The binder covers an exposed β-sheet on the ribonuclease P protein component from Planctomycetota, along with the neighbouring loops and helices. Leucine, valine and tyrosine side chains lie across the sheet, and arginines crowd its rim.

The target sequence is: MPSSRFTFGAEDRLKGRTAFSEVHAGRTRRESGPLLLYALPNGLDRLRLGLSVGRRCGNAVRRNRLKRLLRETFRLNRGSWPVGYDLLVVVRPHEELSLAAYATHLESAIQRLDETWRKRSRKPTTPPTDDPSPPAA

The starting design, a helical minibinder of 90 residues, is: GIERIIEMAIEFLSGKPDNPELVKLKNELIKLLKDFEDGKISLDNALDELDTILDSIIEALDDTGEFEEFMALYPEVIKAFMRISGDMNQ

Modelled complex:
Amino acid sequence: MPSSRFTFGAEDRLKGRTAFSEVHAGRTRRESGPLLLYALPNGLDRLRLGLSVGRRCGNAVRRNRLKRLLRETFRLNRGSWPVGYDLLVVVRPHEELSLAAYATHLESAIQRLDETWRKRSRKPTTPPTDDPSPPAA
Amino acid sequence: GIERIIEMAIEFLSGKPDNPELVKLKNELIKLLKDFEDGKISLDNALDELDTILDSIIEALDDTGEFEEFMALYPEVIKAFMRISGDMNQ
């Protein structure tokens, strides 16, 4: 197996960066309806999308359909959303929604994530006071 | 490439030896990496399998509260999900 000493260094850096960094990591995600979004700034002038649809959402056919619906929603709406993020959308078990409902959920979460990251860029040492209820892990 | 993503996930899961589900998923990644390096599976099929395994890892980690550790420490994992979603520049 190739060496992966980088993994231990990354874990140590997270813990060694202080409780402040650990708290900020837990606040880079937002929920809206059945969607949980995680965003990282990417330094580009566009959004990039990743999807995670677990086995609890259904069989392979249903999971692939959910992925297609969310990709289509993203493609049709991304032109009006804040840019500069790599997004991971984790889909939780739910009854299928319309494309418009998925768009509303994505937009809401993306805009709130953008607000959070813009505030961190201005005050990187600020405690997490804007959203006091991070998702339980 | 894909090998780097698989290797990083294996290393993360190697730190979780007490969870049998994660050990099983680690072994699936090891097999996938070997099959890909041996030319037994195409890139497209390997990405499809990787997508399934990563989804299972996220689901298993969500039960333990370690999902954010996985995602925060491994930006390349996020990139894998973006590649599995296809052409994101459309």
């Amino acid at each position: 197996m190739p060496s992966s000493r980088f993994t231990f260094g990354a874990e140590d850096r997270l813990k060694g960066r202080t409780a402040f960094s650990e708290v900020h990591a837990g606040r880079t995600r937002r929920e809206s309806g059945p969607l949980l979004l995680y965003a990282l700034p990417n330094g580009l002038d566009r959004l990039r999308l990743g999807l995670s649809v677990g086995r609890r959402c259904g069989n392979a056919v249903r999971r692939n359909r959910l992925k297609r619906l969310l990709r289509e929603t993203f493609r049709l709406n991304r032109g009006s959303w804040p840019v500069g993020y790599d997004l991971l959308v984790v889909v939780r078990p739910h009854e299928e929604l319309s494309l418009a409902a998925y768009a509303t959920h994505l937009e809401s979460a993306i805009q709130r994530l953008d607000e959070t990251w813009r505030k961190r860029s201005r005050k990187p040492t600020t405690p997490p006071t804007d959203d006091p209820s991070p998702p339980a892990a | 490439g894909i090998e780097r993503i698989i290797e990083m996930a294996i290393e993360f899961l190697s730190g979780k030896p007490d969870n049998p589900e994660l050990v099983k998923l680690k072994n699936e990644l090891i097999k996938l990496l070997k099959d890909f390096e041996d030319g037994k599976i195409s890139l497209d099929n390997a990405l499809d399998e990787l997508d399934t395994i990563l989804d299972s890892i996220i689901e298993a980690l969500d039960d333990t509260g370690e999902f954010e550790e996985f995602m925060a420490l491994y930006p390349e994992v996020i990139k894998a999900f973006m590649r599995i979603s296809g052409d994101m520049n459309q």

Binder helix 3 runs along target residues S52 to R56, helix 4 lies over target Y38 and L88, and helix 5 meets the strand around target G50. Every structure and outcome here is a computed judgement of the interface, with no laboratory measurement behind it. Each round alters the template, meaning the best design so far, and is compared with it.

## Round 1: positions 62 and 82

What happens when D62->V in helix 3 is paired with M82->F in helix 5? Predicted binding is much stronger, and this becomes the template. Position 62 trades a salt bridge with target R92 for nonpolar contact with target L36 and V90. The new phenylalanine keeps target L49, G50 and D86, leaves R48, and reaches L87 and L88. The binder shifts, pairing its E21 and E28 with target R56 and R55. Better coverage of the hydrophobic sheet is a likely cause, though neither substitution can be credited alone.

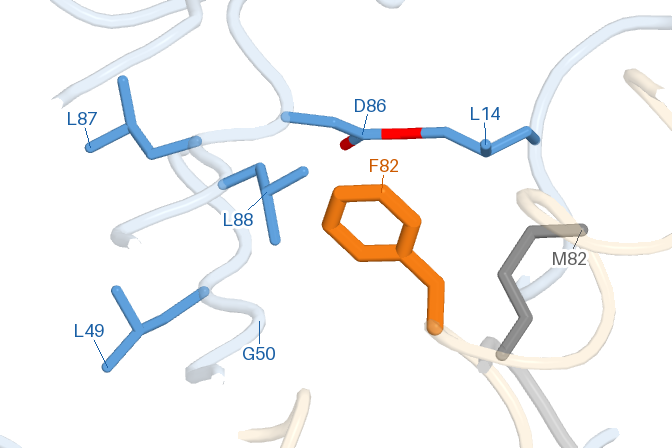
M82->F, with the old binder overlaid on the new pose, shows the old side chain in gray, the new in orange, and target residues including L49, G50 and L88 in blue. The close-ups each come from a single predicted structure, whose polar contacts are dashed; the text counts only contacts that most of the models share.

## Round 2: positions 59 and 84

How does the design fare with E59->R in helix 3 and I84->F in helix 5? The calculation strongly disfavors the pair. Binder E59 hydrogen-bonds to the backbone of target R55 and R56, whereas arginine bonds to that of target V91, and the salt bridges from binder E21, E28 and D51 disappear. Position 84 makes no lasting contact in either form, so the charge reversal beside a basic loop is the likelier culprit.

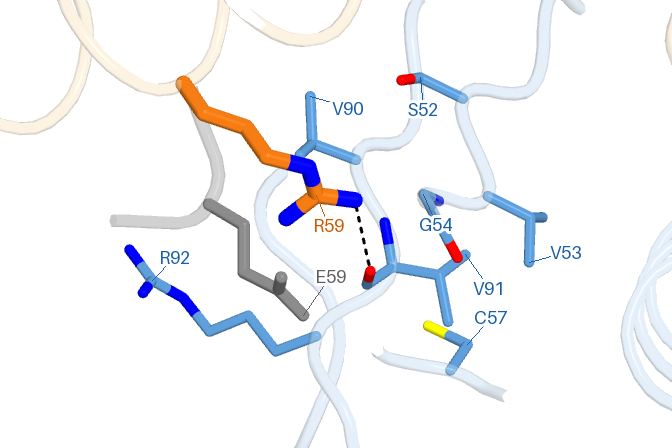
E59->R is shown with target G54, V91 and R92.

## Round 3: positions 55 and 56

What follows from D55->M and S56->H, neighbours in helix 3? Predicted binding is much weaker. In the template, D55 sits against target S52 and V53 and pairs with target K67, while binder S56 only grazes the adjoining loop. The variant cannot be placed reliably, so crowding by the larger side chains is only a guess.

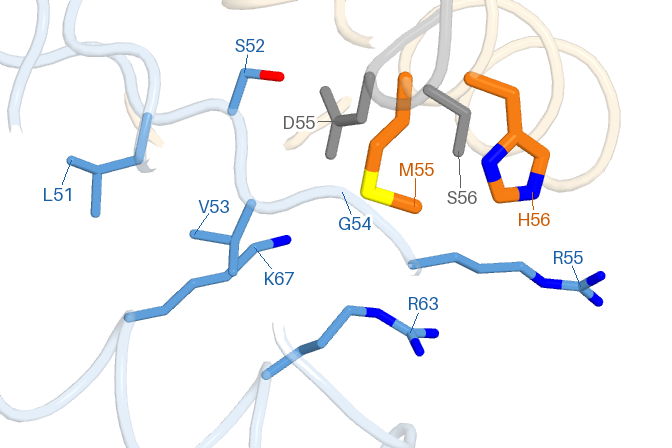
D55->M and S56->H appear with target S52, V53, R55 and K67.

## Round 4: position 56

And what of S56->D on its own? It is predicted to be beneficial and joins the template. Where serine brushes target G54 and R55, aspartate rests against that arginine, forms a salt bridge with it and hydrogen-bonds to its backbone. These gains apparently outweigh the contacts that binder E21 and E59 lose as the pose adjusts.

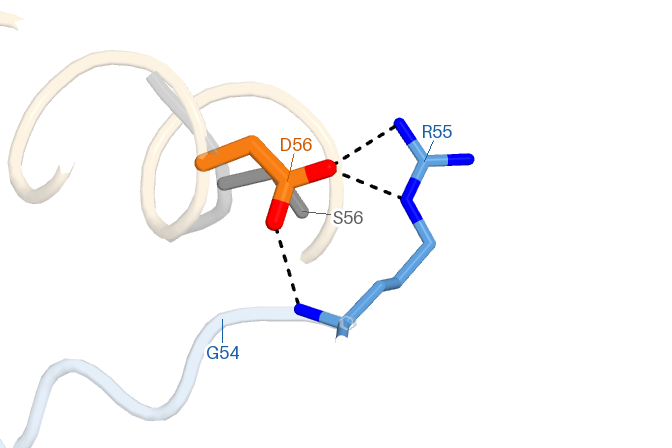
S56->D is shown beside target G54 and R55.

## Round 5: position 86

Does G86->Y, which adds a large ring to helix 5, make a difference? It is predicted to be neutral, and the template keeps glycine. The glycine just reaches target L49, and tyrosine finds no stable partner, so its extra surface seems to go unused.

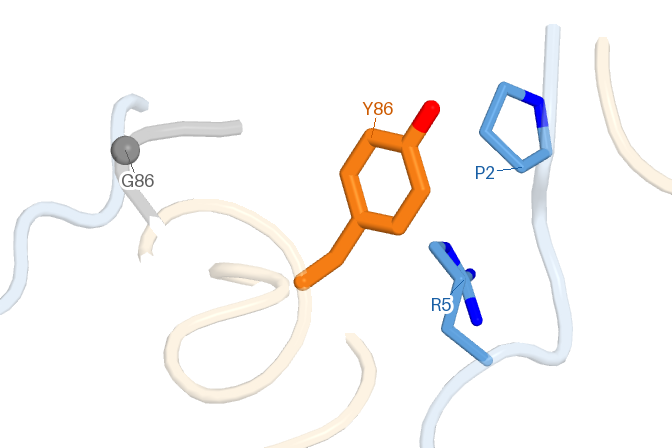
G86->Y appears with target P2 and R5, the old binder overlaid on the new pose.

## Round 6: position 68

How is E68->I in helix 4 received? The calculation disfavors it. Glutamate touches target G26 and hydrogen-bonds to target Y38, while isoleucine lies against target V23 and R27. Binder M71 also loses that tyrosine as the pose shifts, so the cost may come from how helix 4 settles.

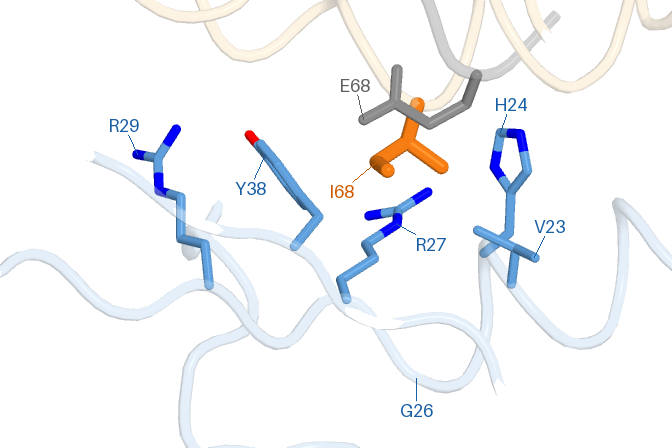
E68->I is shown among target V23, G26, R27 and Y38.

## Round 7: position 87

What does removing a charge from helix 5 with D87->N do? Predicted binding is essentially unchanged, and the substitution is set aside. Neither side chain holds on to the target, which probably explains the indifference.

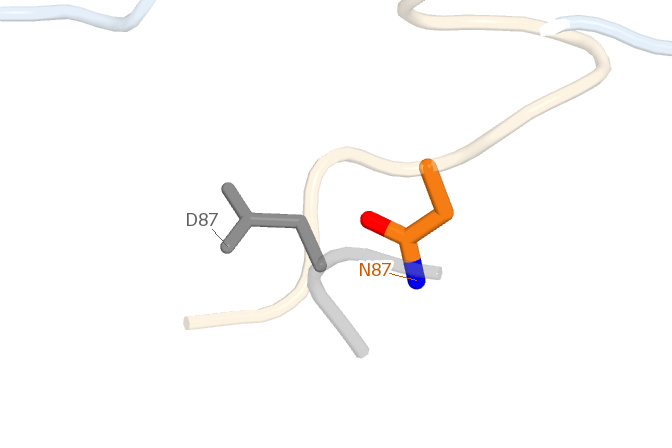
D87->N is shown with the old binder overlaid on the new pose and no target residue near enough to draw.

## Round 8: position 82

What does adding a charge to the same helix with F82->D do? It is predicted to be highly deleterious. Phenylalanine nestles among target L40, G50, D86, L87 and L88, and aspartate keeps none of these contacts. A carboxylate is costly to strip of water and plausibly suits neither the leucines nor the acidic target D86, however basic the target is overall.

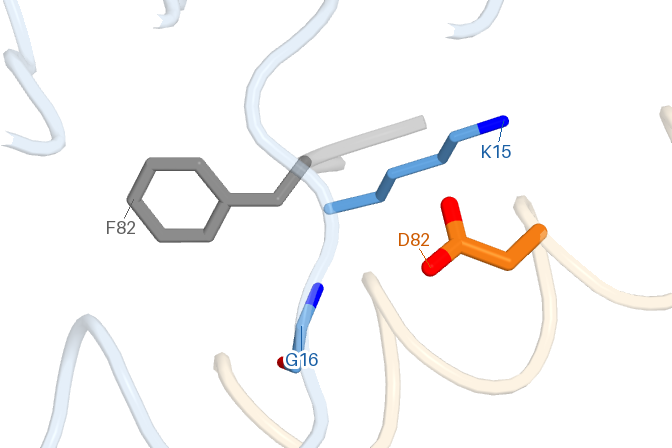
F82->D appears with target K15 and G16, the old binder overlaid on the new pose.

## Round 9: position 55

What if D55->R reverses a charge in helix 3? Predicted binding becomes far weaker. Aspartate makes hydrogen bonds involving backbone atoms with target S52 and V53. Arginine still touches target V53 but bonds to the backbone of target L51 instead, and brings its positive charge close to target K67. Its length probably disturbs the fit, with repulsion adding to the cost.

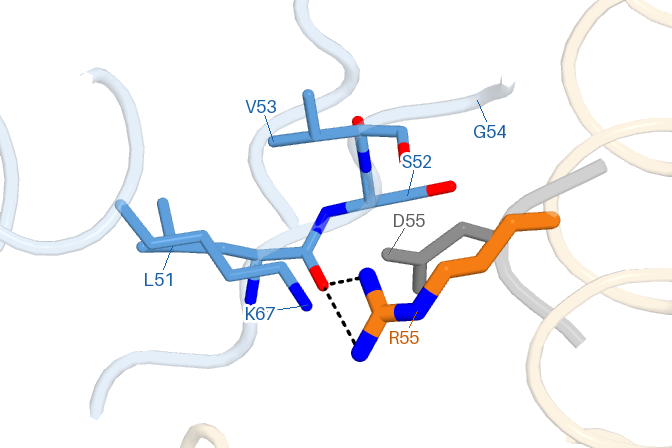
D55->R is shown with target L51, S52, V53 and K67.

## Round 10: position 56

Does one more methylene, from D56->E, matter? The substitution is predicted to be deleterious. Glutamate makes the same kinds of contact with target R55 as aspartate, so the local contacts do not explain it. The longer chain may displace the binder, whose E28 loses target R55 and whose D55 loses its bond to the backbone of target V53.

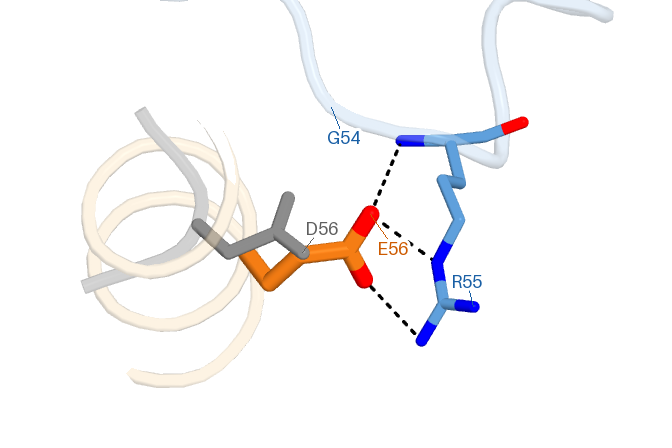
D56->E appears beside target G54 and R55.

## Round 11: positions 84 and 85

How do I84->Y and S85->L in helix 5 fare together? Predicted binding is weaker. Position 84 stays out of steady contact, and position 85 only skims the target near L49, before and after. The clearer change is that binder F81 lifts off target G50, L51 and S52. That alone does not establish a cause, and the two substitutions cannot be separated.

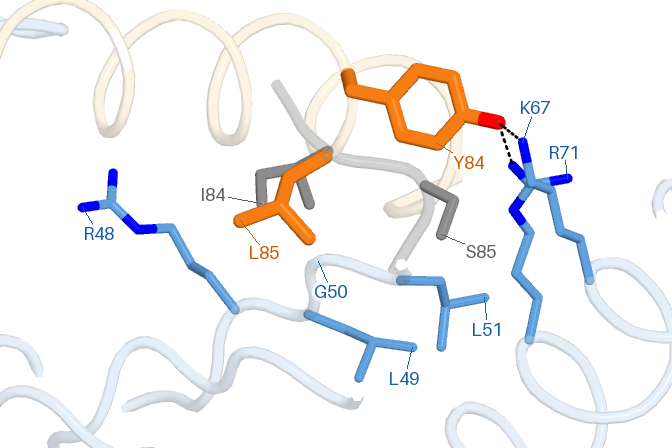
I84->Y and S85->L appear with target L49, G50, L51 and R71, the old binder overlaid on the new pose.

## Round 12: position 58

What comes of trimming a helix 3 side chain with I58->V? The calculation has no clear preference, so isoleucine stays. It touches target S52, whereas valine touches target V90. Binder F81 loses the same contacts as in round 11, this time without a net penalty, which cautions against blaming that loss.

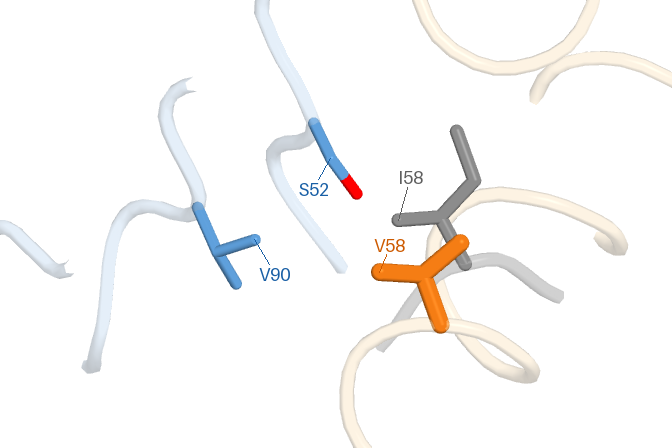
I58->V is shown with target S52 and V90.

## Round 13: position 55

How does a branched, nonpolar residue do in D55->I? It is strongly disfavored by the calculation. Isoleucine still lies against target S52 and V53, but all of the aspartate's polar interactions vanish. Binder D56 and E28 also lose contacts with target R55, suggesting that bulk here unsettles the hold on the adjoining loop.

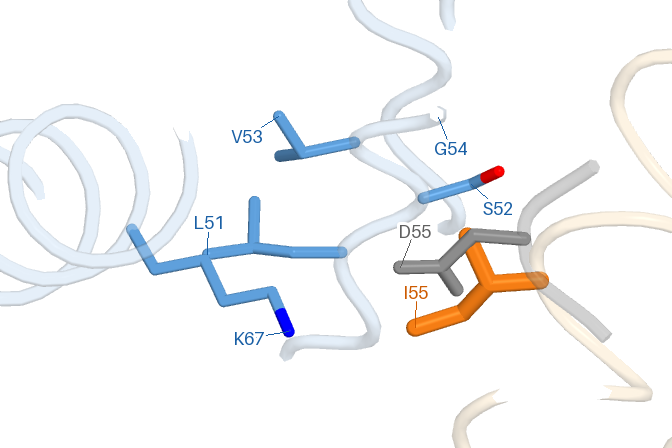
D55->I appears with target S52, V53 and K67.

## Round 14: position 62

What is the effect of V62->R in helix 3? Predicted binding is much weaker. Valine's contact with target L36 gives way to a backbone hydrogen bond with target R29, and the new charge lands near target R92. Binder D63 also loses its salt bridge to target R56. Lost hydrophobic contact and repulsion probably both contribute.

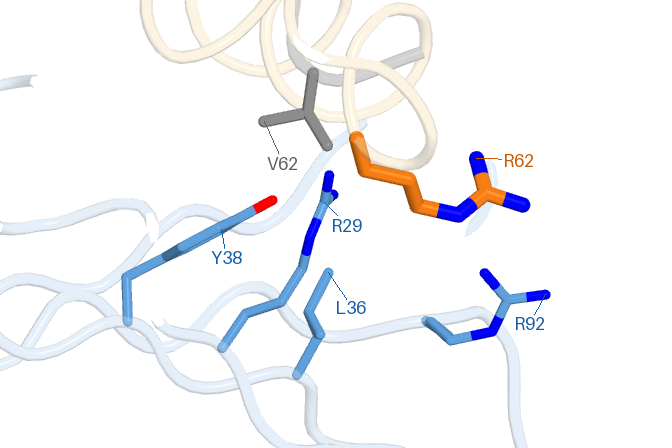
V62->R is shown among target R29, L36, Y38 and R92.

## Round 15: position 55

What about an aromatic ring, with D55->W? It is predicted to be severely deleterious. No trustworthy arrangement of the complex emerges, so there are no new contacts to read. The indole is plausibly too large for the aspartate's place against target S52 and V53.

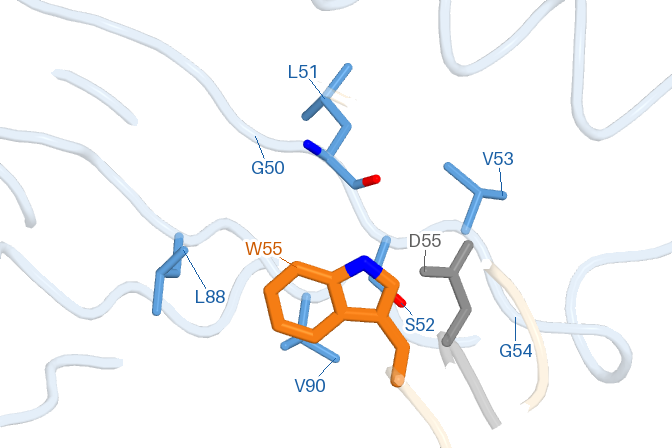
D55->W appears with target S52, V53, L88 and V90.

## Round 16: position 68

And an aromatic ring in helix 4, with E68->Y? It is predicted to be neutral, and glutamate is retained. Tyrosine keeps the contact with target G26, adds target R27 and gives up the hydrogen bond to target Y38. That bond therefore seems dispensable. Unlike isoleucine, tyrosine leaves binder M71 on target Y38, which may account for the difference.

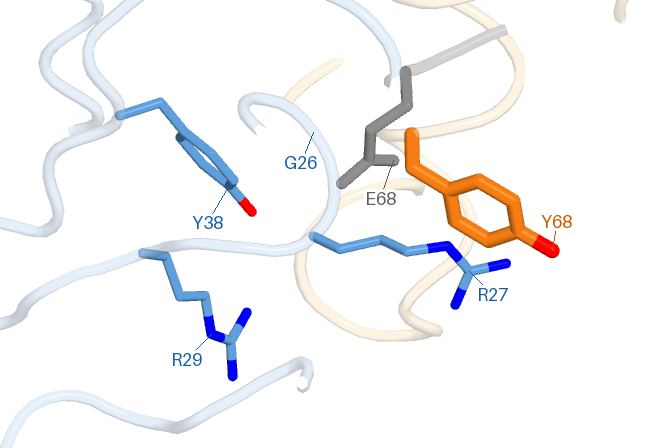
E68->Y is shown with target G26, R27, R29 and Y38.

## Round 17: positions 59 and 82

What do two tryptophans, E59->W and F82->W, bring? The calculation disfavors them. Position 59 keeps target R56 and adds R92 and P93, while position 82 exchanges target L40 and L87 for L14. The contacts offer no clear explanation. Losing an acid among arginines could be responsible, as could an oversized ring on the sheet.

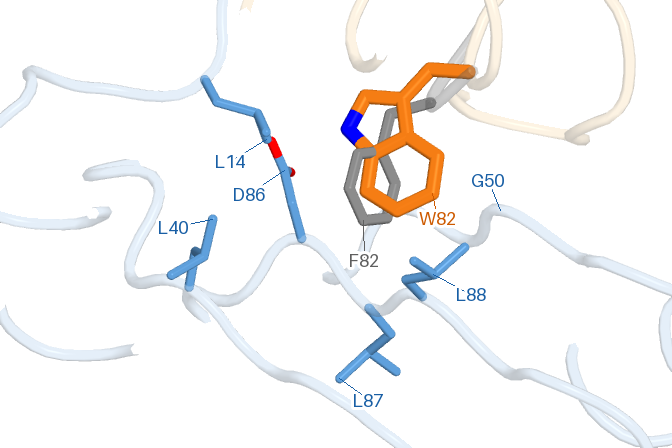
F82->W appears among target L14, L40, G50 and L88.

## Round 18: positions 72 and 81

Where do A72->T in helix 4 and F81->I in helix 5 leave the design? Predicted binding is about the same, and neither is kept. Position 72 loses a faint contact with target R17, and position 81 lets go of target G50, L51, S52 and L88. New contacts from binder I78 to target F20 and from binder F82 to target L14 may compensate.

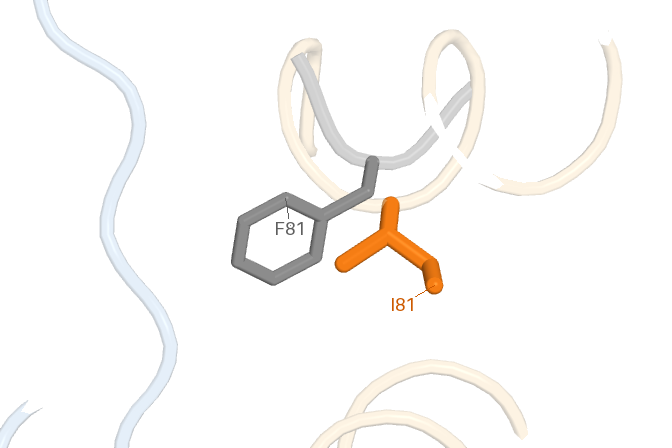
F81->I is shown with the old binder overlaid on the new pose and no target residue within drawing range.

## Round 19: position 55

What happens with a hydroxyl side chain, in D55->S? Predicted binding is much stronger, and this becomes the template. Serine preserves the close fit and backbone hydrogen bonding with target S52 and V53, while giving up the salt bridge to target K67. Binder E21 regains target R56, and binder S85 bonds to the backbone of target L51. Since every larger residue tried here fares badly, the likely lesson is that a small polar side chain lets the helix seat better, and that this matters more than charge.

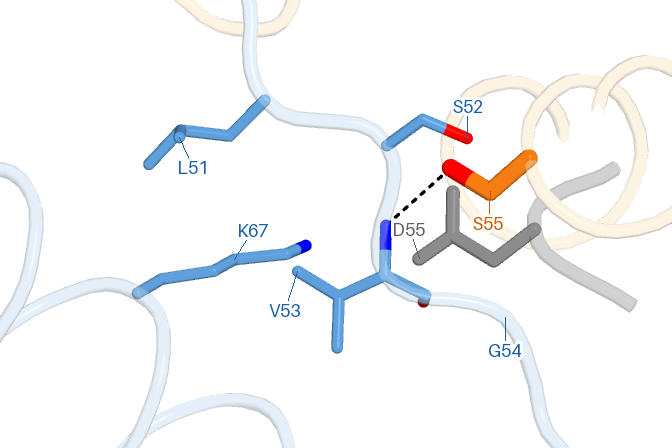
D55->S appears with target L51, S52, V53 and K67.

## What the target wants from a binder

The best design overall comes from round 19. It carries D55->S, S56->D, D62->V and M82->F, and its predicted binding is far stronger than that of the start, with a confidently modelled interface.

Its sequence is: GIERIIEMAIEFLSGKPDNPELVKLKNELIKLLKDFEDGKISLDNALDELDTILSDIIEALVDTGEFEEFMALYPEVIKAFFRISGDMNQ

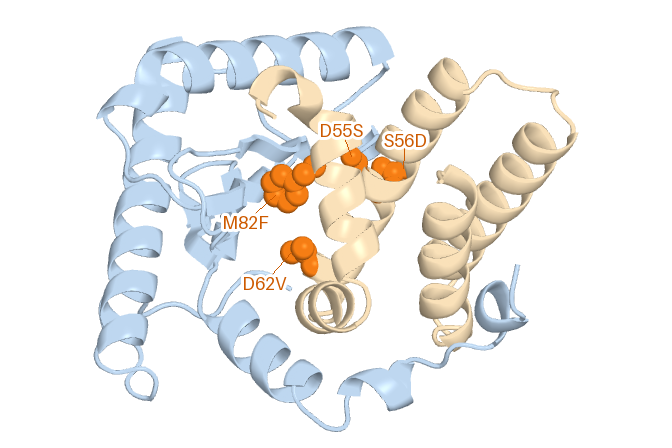
The whole final complex shows the target in pale blue, the binder in pale orange, and the side chains that differ from the start as orange spheres.

The predictions favor a hydrophobic centre with an acidic border. Over the sheet, they favor phenylalanine at binder position 82, against target G50 and L88, and valine at 62, against target L36. Binder I58, F67, M71 and F81 complete this surface, though 58 and 81 appear to allow some variation.

Where helix 3 meets target S52 and V53, the calculation prefers a small polar residue at binder position 55, with serine the best of those tried. At binder position 56 it prefers aspartate, facing target R55, to either serine or the longer glutamate. Binder E21, E28, D51, E59 and D63 supply further acids for target R55, R56, K67 and R92. Binder position 68 accepts glutamate or tyrosine, and the substitutions tried at 86 and 87 make little predicted difference.

The predictions argue against bulk at binder position 55, aspartate at 82, isoleucine at 68, and arginine on the face of helix 3 that meets the basic rim. Complementary charge is favored on this target where the side chain carrying it also fits.